Designing a minibinder for a Streptomyces barstar family protein

The target is a barstar family protein from Streptomyces, or possibly one domain of it.

Target sequence: MPWVHVVPEQGALPVDLLLTGRTYVARLDGRQMCDTDAVFQQFYDGLRLPDYFGWNWNALHDCLGDLAWLPADQYVLIVEAADAALPDDPATRRQLFRTLLRAGRRWSSVKRPEGIDLSRLLVVMSCDAASVADVREQVRSCWEETVSSADSSAVSSPVSSAVSSTASP

Starting binder: GISEKEYSQVLLALIVPPGEELEKKLKKLFEKNGGEPIYDHNNPEYMKIVIDYIEKNKSPELAKAVKEMFESQ

Co-folded model of the target and the binder:
């Protein structure tokens, strides 16, 4: 998944994001993400989510696919200390990762629609160097679940999902 | 020189994370611009801060390459 990267805290970032013009940077702190409400608070503060934000995962997904209240040419969402997020709740941590992956997918274009929006979202998760491989595997696993679920609902259309799940290096 | 991808990677690496010295200089610039954490890569004042930082803390050769790419755009 090229729109979500897991890096060590001081690591270089290989990116497909072309930085032109104005970049809005949101920094979320994984150490503060002790439960679901704390996760939503981090997003609310970092992305200045609007007053109509519904404080649930679907509402967060909708906001991450919009960002119109933050006019910029591209967006970088940094989850610092991602290995520290939701330490006692792996199911909610997977929900967070799925939400970030779906948002990154939504901003990416596999096909060139007319009026391609040059605004893009990049998600960067930083963590301890010792945790990078584990967090990367959790993200990969969440992506595989997301692709498998979409394929199940579109059983008679095998062509539509082949690009994203097999191209992950 | 450097490619557009290499240029973008260098600039992004300074955002994730910028380091304490660079963050202080950028914070002053953000305050001038209403406090929003906007990294404007077309802004010459922003790019001067970044290029000077690269020269001091990374490599004069890289700073020169970044400067040349910025000026070519």
């Amino acid at each position: 998944m090229p729109w979500v990267h897991v890096v060590p805290e001081q690591g270089a970032l290989p990116v497909d994001l072309l930085l032109t013009g104005r970049t809005y940077v949101a920094r979320l702190d994984g150490r503060q993400m002790c439960d679901t409400d704390a996760v939503f608070q981090q997003f609310y503060d970092g992305l200045r989510l609007p007053d109509y934000f519904g404080w649930n995962w679907n509402a967060l997904h909708d906001c991450l696919g919009d960002l119109a209240w933050l006019p910029a040419d591209q967006y970088v969402l940094i989850v610092e200390a991602a290995d520290a997020a939701l330490p006692d709740d792996p199911a909610t941590r997977r929900q967070l990762f799925r939400t970030l992956l779906r948002a990154g997918r939504r901003w990416s274009s596999v096909k060139r629609p007319e009026g391609i929006d040059l605004s893009r979202l990049l998600v960067v998760m930083s963590c301890d160097a010792a945790s990078v491989a584990d967090v990367r595997e959790q993200v990969r696993s969440c992506w595989e679940e997301t692709v498998s679920s979409a394929d199940s609902s579109a059983v008679s259309s095998p062509v539509s999902s082949a690009v994203s799940s097999t191209a992950s290096p | 020189g450097i490619s557009e991808k290499e240029y973008s990677q260098v600039l992004l690496a300074l955002i994730v994370p910028p380091g304490e010295e660079l963050e202080k200089k950028l914070k002053k610039l953000f305050e001038k611009n209403g406090g929003e954490p906007i990294y404007d890569h077309n802004n010459p004042e922003y790019m001067k801060i970044v290029i000077d930082y690269i020269e001091k803390n990374k490599s004069p050769e890289l700073a020169k390459a970044v400067k040349e790419m910025f000026e070519s755009q």

All structures and outcomes here are computed predictions, and none has been tested by experiment.

The starting binder is the first template, the best design so far against which a change is judged. What does isoleucine in place of its Glu4 do?

Result: The design ranks about the same, and the template stays. In the binder's first helix, Glu4 only grazes target Leu18, whereas isoleucine packs against it. The new nonpolar contact brings no evident gain.

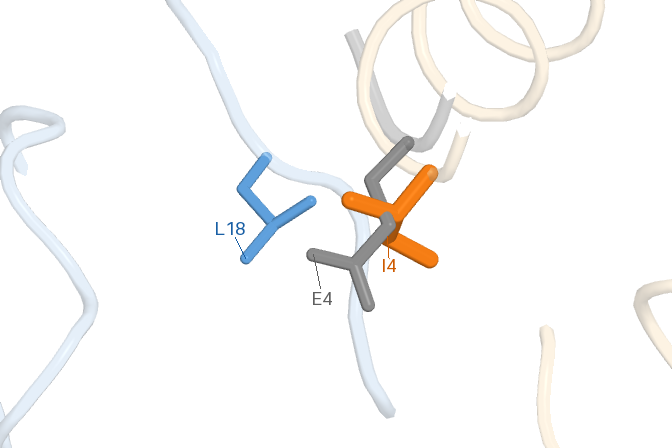
Isoleucine in place of Glu4 beside target Leu18, with the old side chain gray, the new one orange and target residues blue. Only one of the repeated predictions is pictured each time, with dashes for its possible hydrogen bonds; only those that persist from model to model count as bonds in the text.

How does the binder fare with serine in place of Tyr39, on its first strand?

Result: It ranks far lower. Tyr39 forms a backbone hydrogen bond with target Thr23, rests on Val25 and hydrogen-bonds to Arg27. The serine design has no reliable predicted pose, but so small a side chain probably leaves target Val25 uncovered.

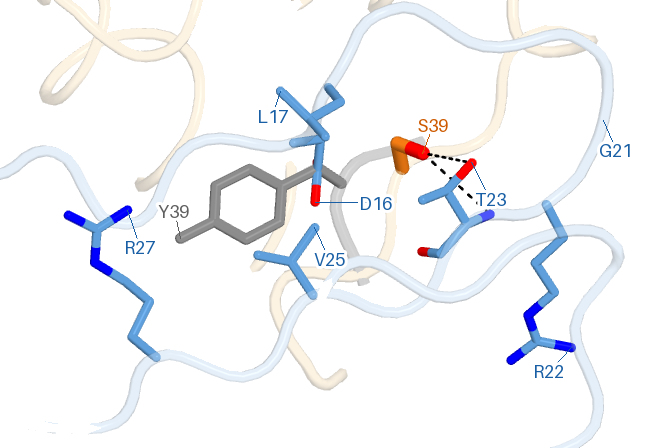
Serine in place of Tyr39, with target Thr23, Val25 and Arg27.

What follows from tyrosine in place of Gln9, in the binder's first helix?

Result: The change is predicted to destabilize the complex. Gln9 only brushes target Val15, so there is little contact to lose. The ring may be hard to accommodate, though without a dependable pose the cause remains open.

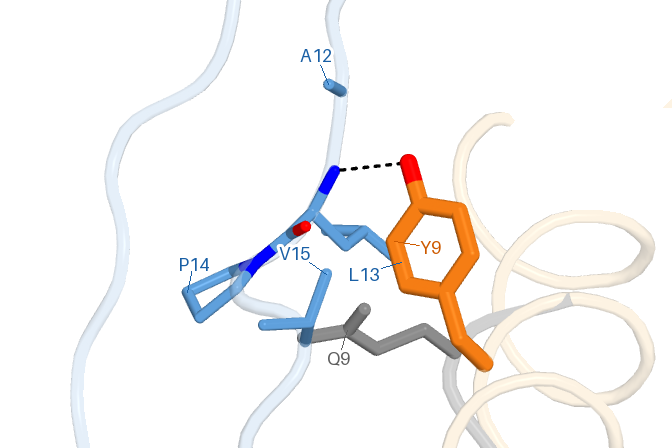
Tyrosine in place of Gln9, near target Leu13, Pro14 and Val15.

What about valine in place of Ile38, on the binder's first strand?

Result: The ranking hardly moves, and the template stays. Ile38 lies against target Arg22 and Tyr24, while the shorter valine keeps only Arg22. The contact with target Tyr24 seems dispensable here.

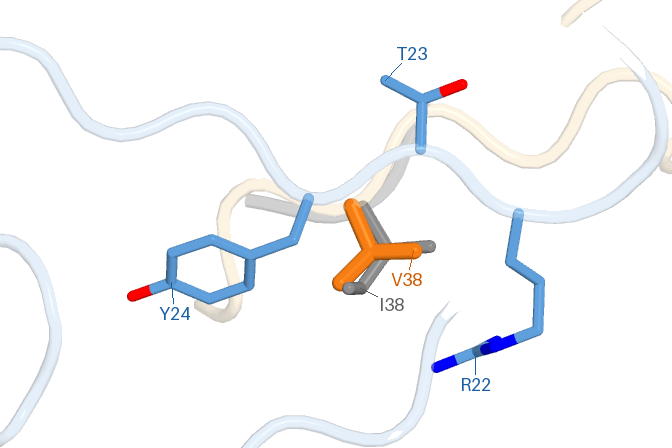
Valine in place of Ile38, with target Arg22, Thr23 and Tyr24.

How does lysine in place of Glu61, in the binder's fourth helix, compare?

Result: The design is expected to bind about as well as the template, which is retained. Neither residue makes lasting contact with the target, which probably explains why reversing the charge matters little. Elsewhere, binder Lys5 comes to rest against target Asp16.

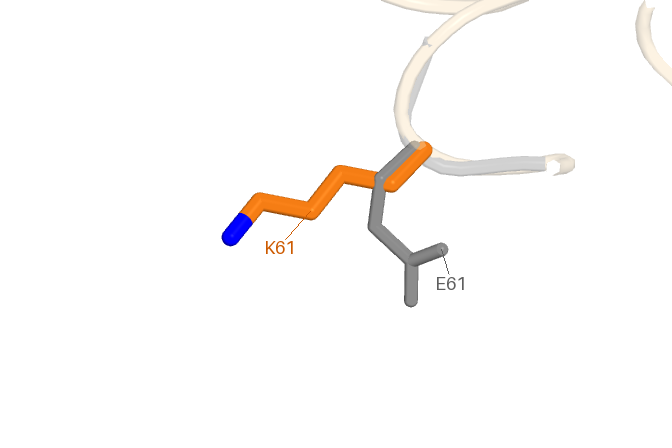
Lysine in place of Glu61, with the old binder laid onto the new pose and no target residue near enough to draw.

What is the effect of threonine in place of Ile15, in the binder's first helix?

Result: A weaker binder is expected. Ile15 packs against target Val25, and its backbone hydrogen-bonds to Arg27. The variant cannot be placed with confidence, but a smaller, more polar side chain plausibly suits this greasy spot less well.

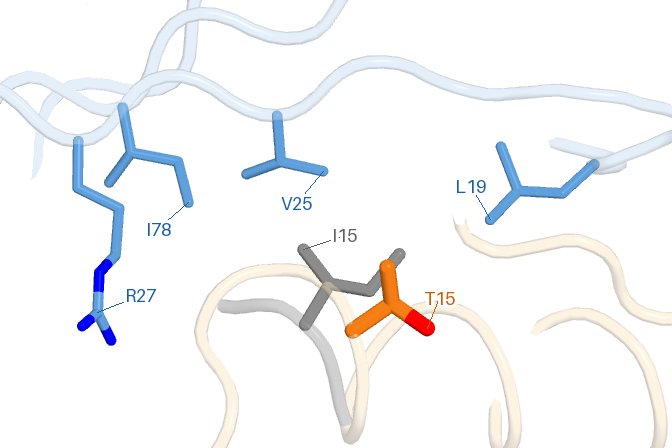
Threonine in place of Ile15, among target Leu19, Val25, Arg27 and Ile78.

How does the design rank with threonine in place of binder Tyr39?

Result: It falls far below the template, with no trustworthy pose. Threonine generally favors strands, yet it does as poorly as serine. Both lack the bulk to cover target Val25 as tyrosine does and the length to reach Arg27, and either shortfall could matter.

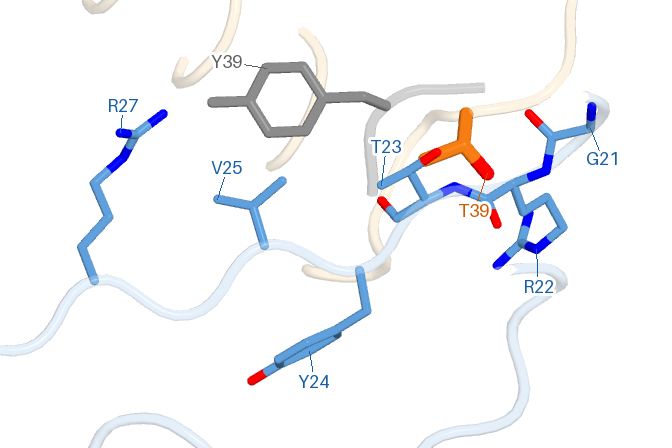
Threonine in place of Tyr39, laid onto the earlier design's pose beside target Thr23, Val25 and Arg27.

What happens with glutamine in place of Leu12, in the binder's first helix?

Result: The design ranks level with the template and is not adopted. Leu12 nestles among target Leu13, Val15, Leu19 and Leu122. Glutamine keeps Leu13, packs against Leu17 and hydrogen-bonds to the Leu17 backbone. That bond may offset the lost hydrophobic contacts.

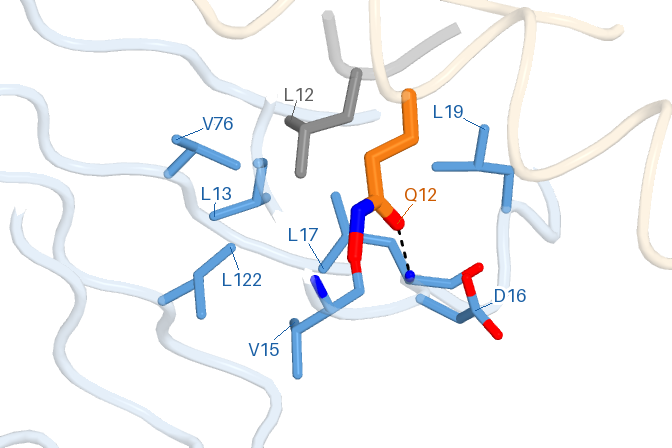
Glutamine in place of Leu12, with target Leu13, Val15, Leu17, Leu19 and Leu122.

What comes of arginine in place of Lys5 together with leucine in place of Ile15, both in the binder's first helix?

Result: Predicted stability is about the same, so neither is kept. Lys5 only skims target Val15, while arginine forms a salt bridge with Asp16. Leucine retains the backbone bond to target Arg27 but loses Val25. Elsewhere, binder Glu36 gains packing against target Arg48, and binder Ile38 leaves target Tyr24. Gains and losses may cancel, but the two changes cannot be judged separately.

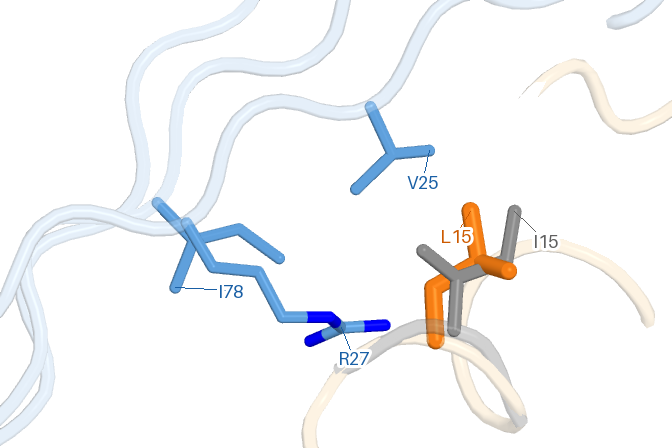
Leucine in place of Ile15, with target Val25, Arg27 and Ile78.

And if the binder has tyrosine in place of Gln9 along with valine in place of Ile15?

Result: This pair ranks lower. No reliable pose shows what becomes of binder Ile15's contacts with target Val25 and Arg27. Tyrosine at position 9 is unfavorable alone, so the drop cannot be pinned on valine.

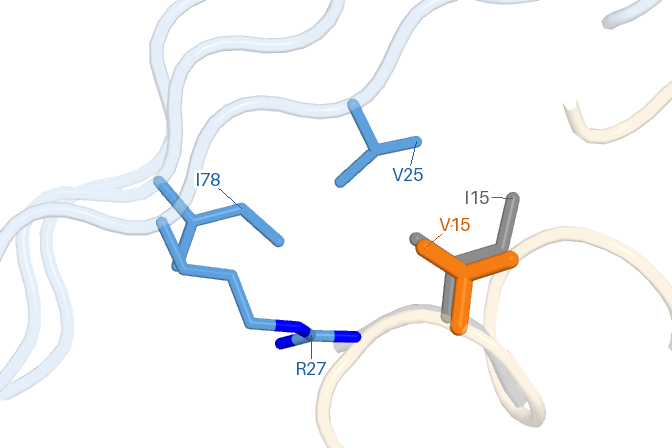
Valine in place of Ile15, with target Val25, Arg27 and Ile78.

How does the binder do with leucine in place of Tyr39 and aspartate in place of Glu68?

Result: It is expected to be a much stronger binder, and it becomes the template with both changes. Leu39 keeps the backbone bond to target Thr23 and the packing on Val25, while giving up the bond to Arg27. Binder His41 gains a hydrogen bond to target Thr23. Position 68, in the fourth helix, has no steady target contact before or after. Leucine is thus the likelier contributor, although this design does not isolate it. Beside serine and threonine, it suggests that position 39 needs nonpolar bulk more than a hydroxyl.

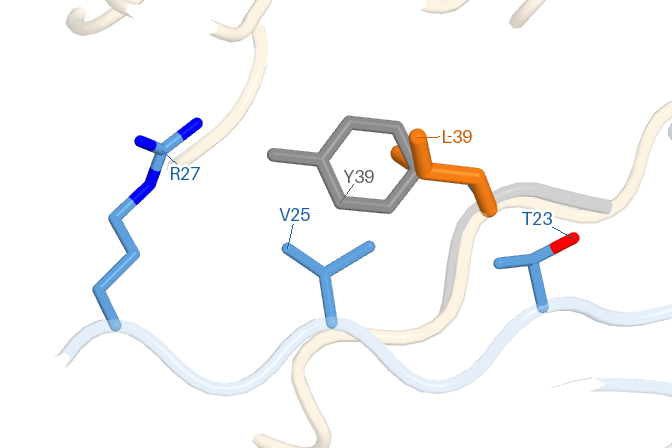
Leucine in place of Tyr39, with target Thr23, Val25 and Arg27.

What does arginine in place of Pro17, in the loop after the binder's first helix, do?

Result: The change is predicted to stabilize the complex and joins the template. Proline makes only glancing contact with target Glu9, Arg27 and Glu80. Arginine stretches along a target loop, hydrogen-bonding to the backbone of Pro8, Glu9 and Gly11 and lying against Glu9, Gln10 and Leu13. Its long reach and hydrogen-bond donors probably suit exposed backbone carbonyls. Binder Ile15 also gains target Val76, and the backbone of binder Val16 bonds to target Arg27.

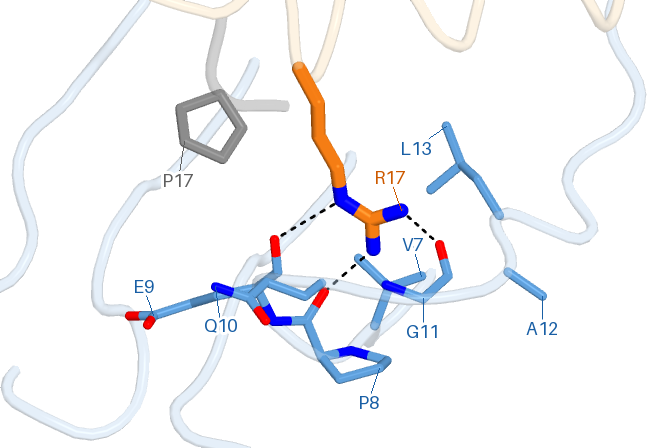
Arginine in place of Pro17, along target Pro8, Glu9, Gln10, Gly11 and Leu13.

On this template, what is the outcome of tyrosine in place of Leu39?

Result: The design ranks lower, so leucine stays. Tyrosine keeps the contacts with target Thr23 and Val25 and restores the bond to Arg27. However, binder Ile15, Pro37 and His41 lose, respectively, packing on target Val76, packing on Val25 and a hydrogen bond to Thr23. In this setting, the larger ring may unsettle its neighbors.

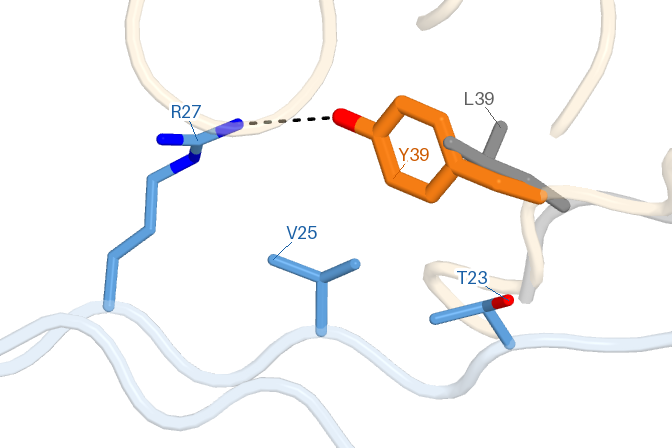
Tyrosine in place of Leu39, with target Thr23, Val25 and Arg27.

How does asparagine in place of Ser8, in the binder's first helix, fare?

Result: It ranks higher and is carried forward. Ser8 touches target Leu18 and Leu19 and hydrogen-bonds to the Leu19 backbone. Asparagine gives up Leu18 but bonds to the backbone of both Leu17 and Leu19, probably because its amide can both donate and accept. Binder Leu12 also gains packing on target Asp16 and Leu19, and binder Ile15 on target Leu19.

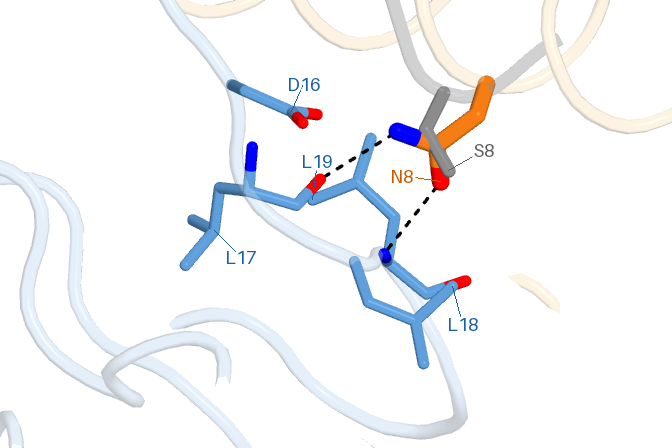
Asparagine in place of Ser8, with target Asp16, Leu17, Leu18 and Leu19.

What results from valine in place of Pro37, just before the binder's first strand?

Result: The complex is predicted to be less stable. Pro37 packs against target Tyr24 and Val25 and shares a backbone hydrogen bond with Val25. Valine keeps only the Val25 packing, and binder Glu36 stops packing against target Arg48. Proline's rigid ring may hold the backbone in shape for pairing with the target strand.

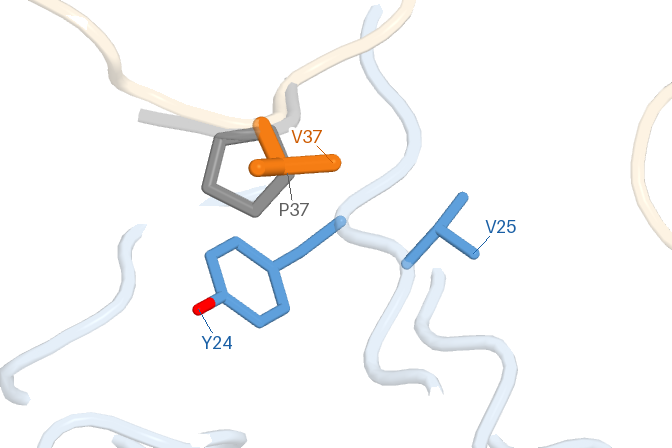
Valine in place of Pro37, with target Tyr24 and Val25.

With the current template, what does valine in place of Ile38 do?

Result: Again the ranking is essentially unchanged, and isoleucine stays. This time valine keeps both target Arg22 and Tyr24, and the backbone of binder Gly35 gains a hydrogen bond to target Arg48. Either branched, strand-favoring residue appears adequate.

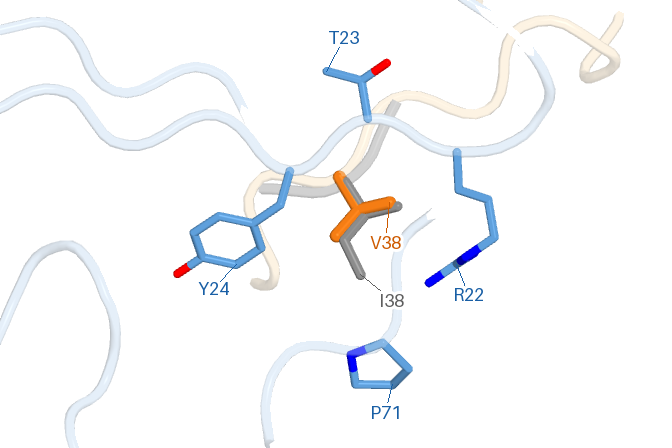
Valine in place of Ile38, with target Arg22, Tyr24 and Pro71.

How does the binder respond to valine in place of Arg17?

Result: It is expected to bind more weakly. Here arginine bonds to the backbone of target Pro8, Glu9, Gly11 and Ala12 and lies along that loop, whereas valine merely packs against Glu9. Binder Asn8 also loses its bond to target Leu17 and its packing on Leu19, and binder Gln9 loses a bond to target Asp16. Like proline, valine is short and has no side-chain donor, which suggests that arginine's advantage goes beyond simply removing proline.

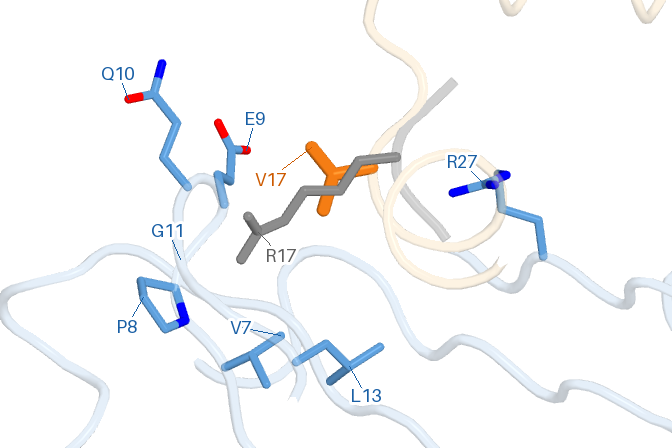
Valine in place of Arg17, with target Pro8, Glu9, Gln10, Gly11 and Leu13.

With Asn8 now in the binder, what does tyrosine in place of Leu39 do?

Result: The design ranks about even with the template, which keeps leucine. Tyrosine again adds the bond to target Arg27. Binder Asn8, Ile15 and His41 gain packing on target Leu18, Thr23 and Thr20, respectively. Binder Val16 and Glu36 lose packing on target Val124 and Arg48, and binder His41 loses its backbone bond to target Gly21. These shifts may balance, and leucine's edge over tyrosine seems to depend on the rest of the binder.

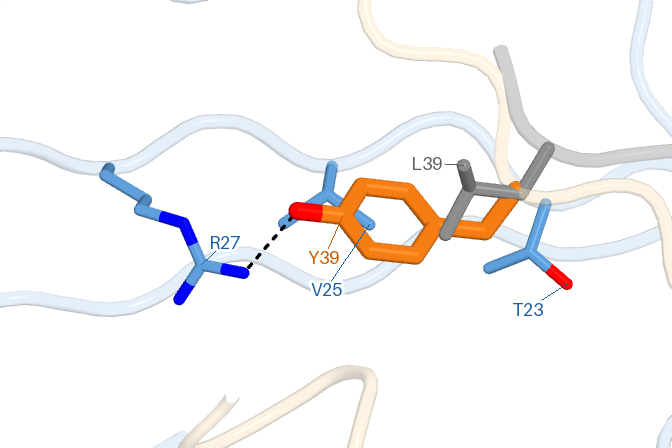
Tyrosine in place of Leu39, beside target Thr23, Val25 and Arg27.

The best design overall has asparagine in place of Ser8, arginine in place of Pro17, leucine in place of Tyr39 and aspartate in place of Glu68. It ranks far higher than the starting binder, and its interface is predicted with confidence.

Final binder: GISEKEYNQVLLALIVRPGEELEKKLKKLFEKNGGEPILDHNNPEYMKIVIDYIEKNKSPELAKAVKDMFESQ

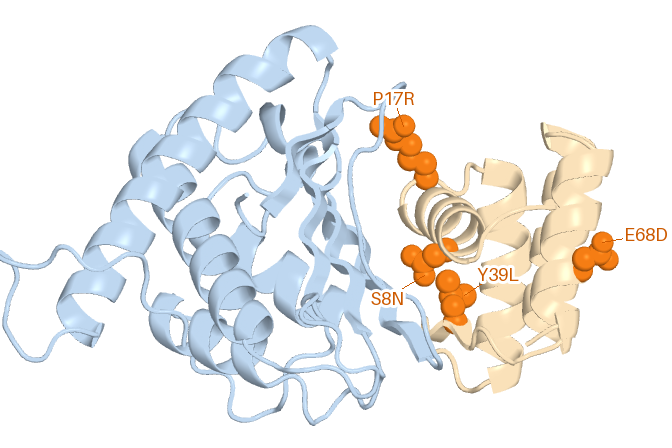
The whole final complex, with the target pale blue, the binder pale orange and the side chains that differ from the start as orange spheres.

The predictions favor a binder whose residues 37 to 41 pair, backbone to backbone, with the target stretch from Gly21 to Val25. Proline is preferred to valine at binder position 37, and isoleucine or valine serves at 38. Position 39 needs a large hydrophobic side chain over target Val25, with leucine matching or beating tyrosine.

The binder's first helix covers a nonpolar patch, setting Leu12, Ile15 and Val16 against target residues including Leu13, Leu19, Val25, Val76, Leu122 and Val124, although position 12 tolerates glutamine. Around that patch, the predictions favor polar side chains that reach the target's backbone: asparagine at 8 for target Leu17 and Leu19, and arginine at 17 for target Pro8 through Ala12. They disfavor serine or threonine at binder position 39, threonine at 15, tyrosine at 9, and proline or valine at 17.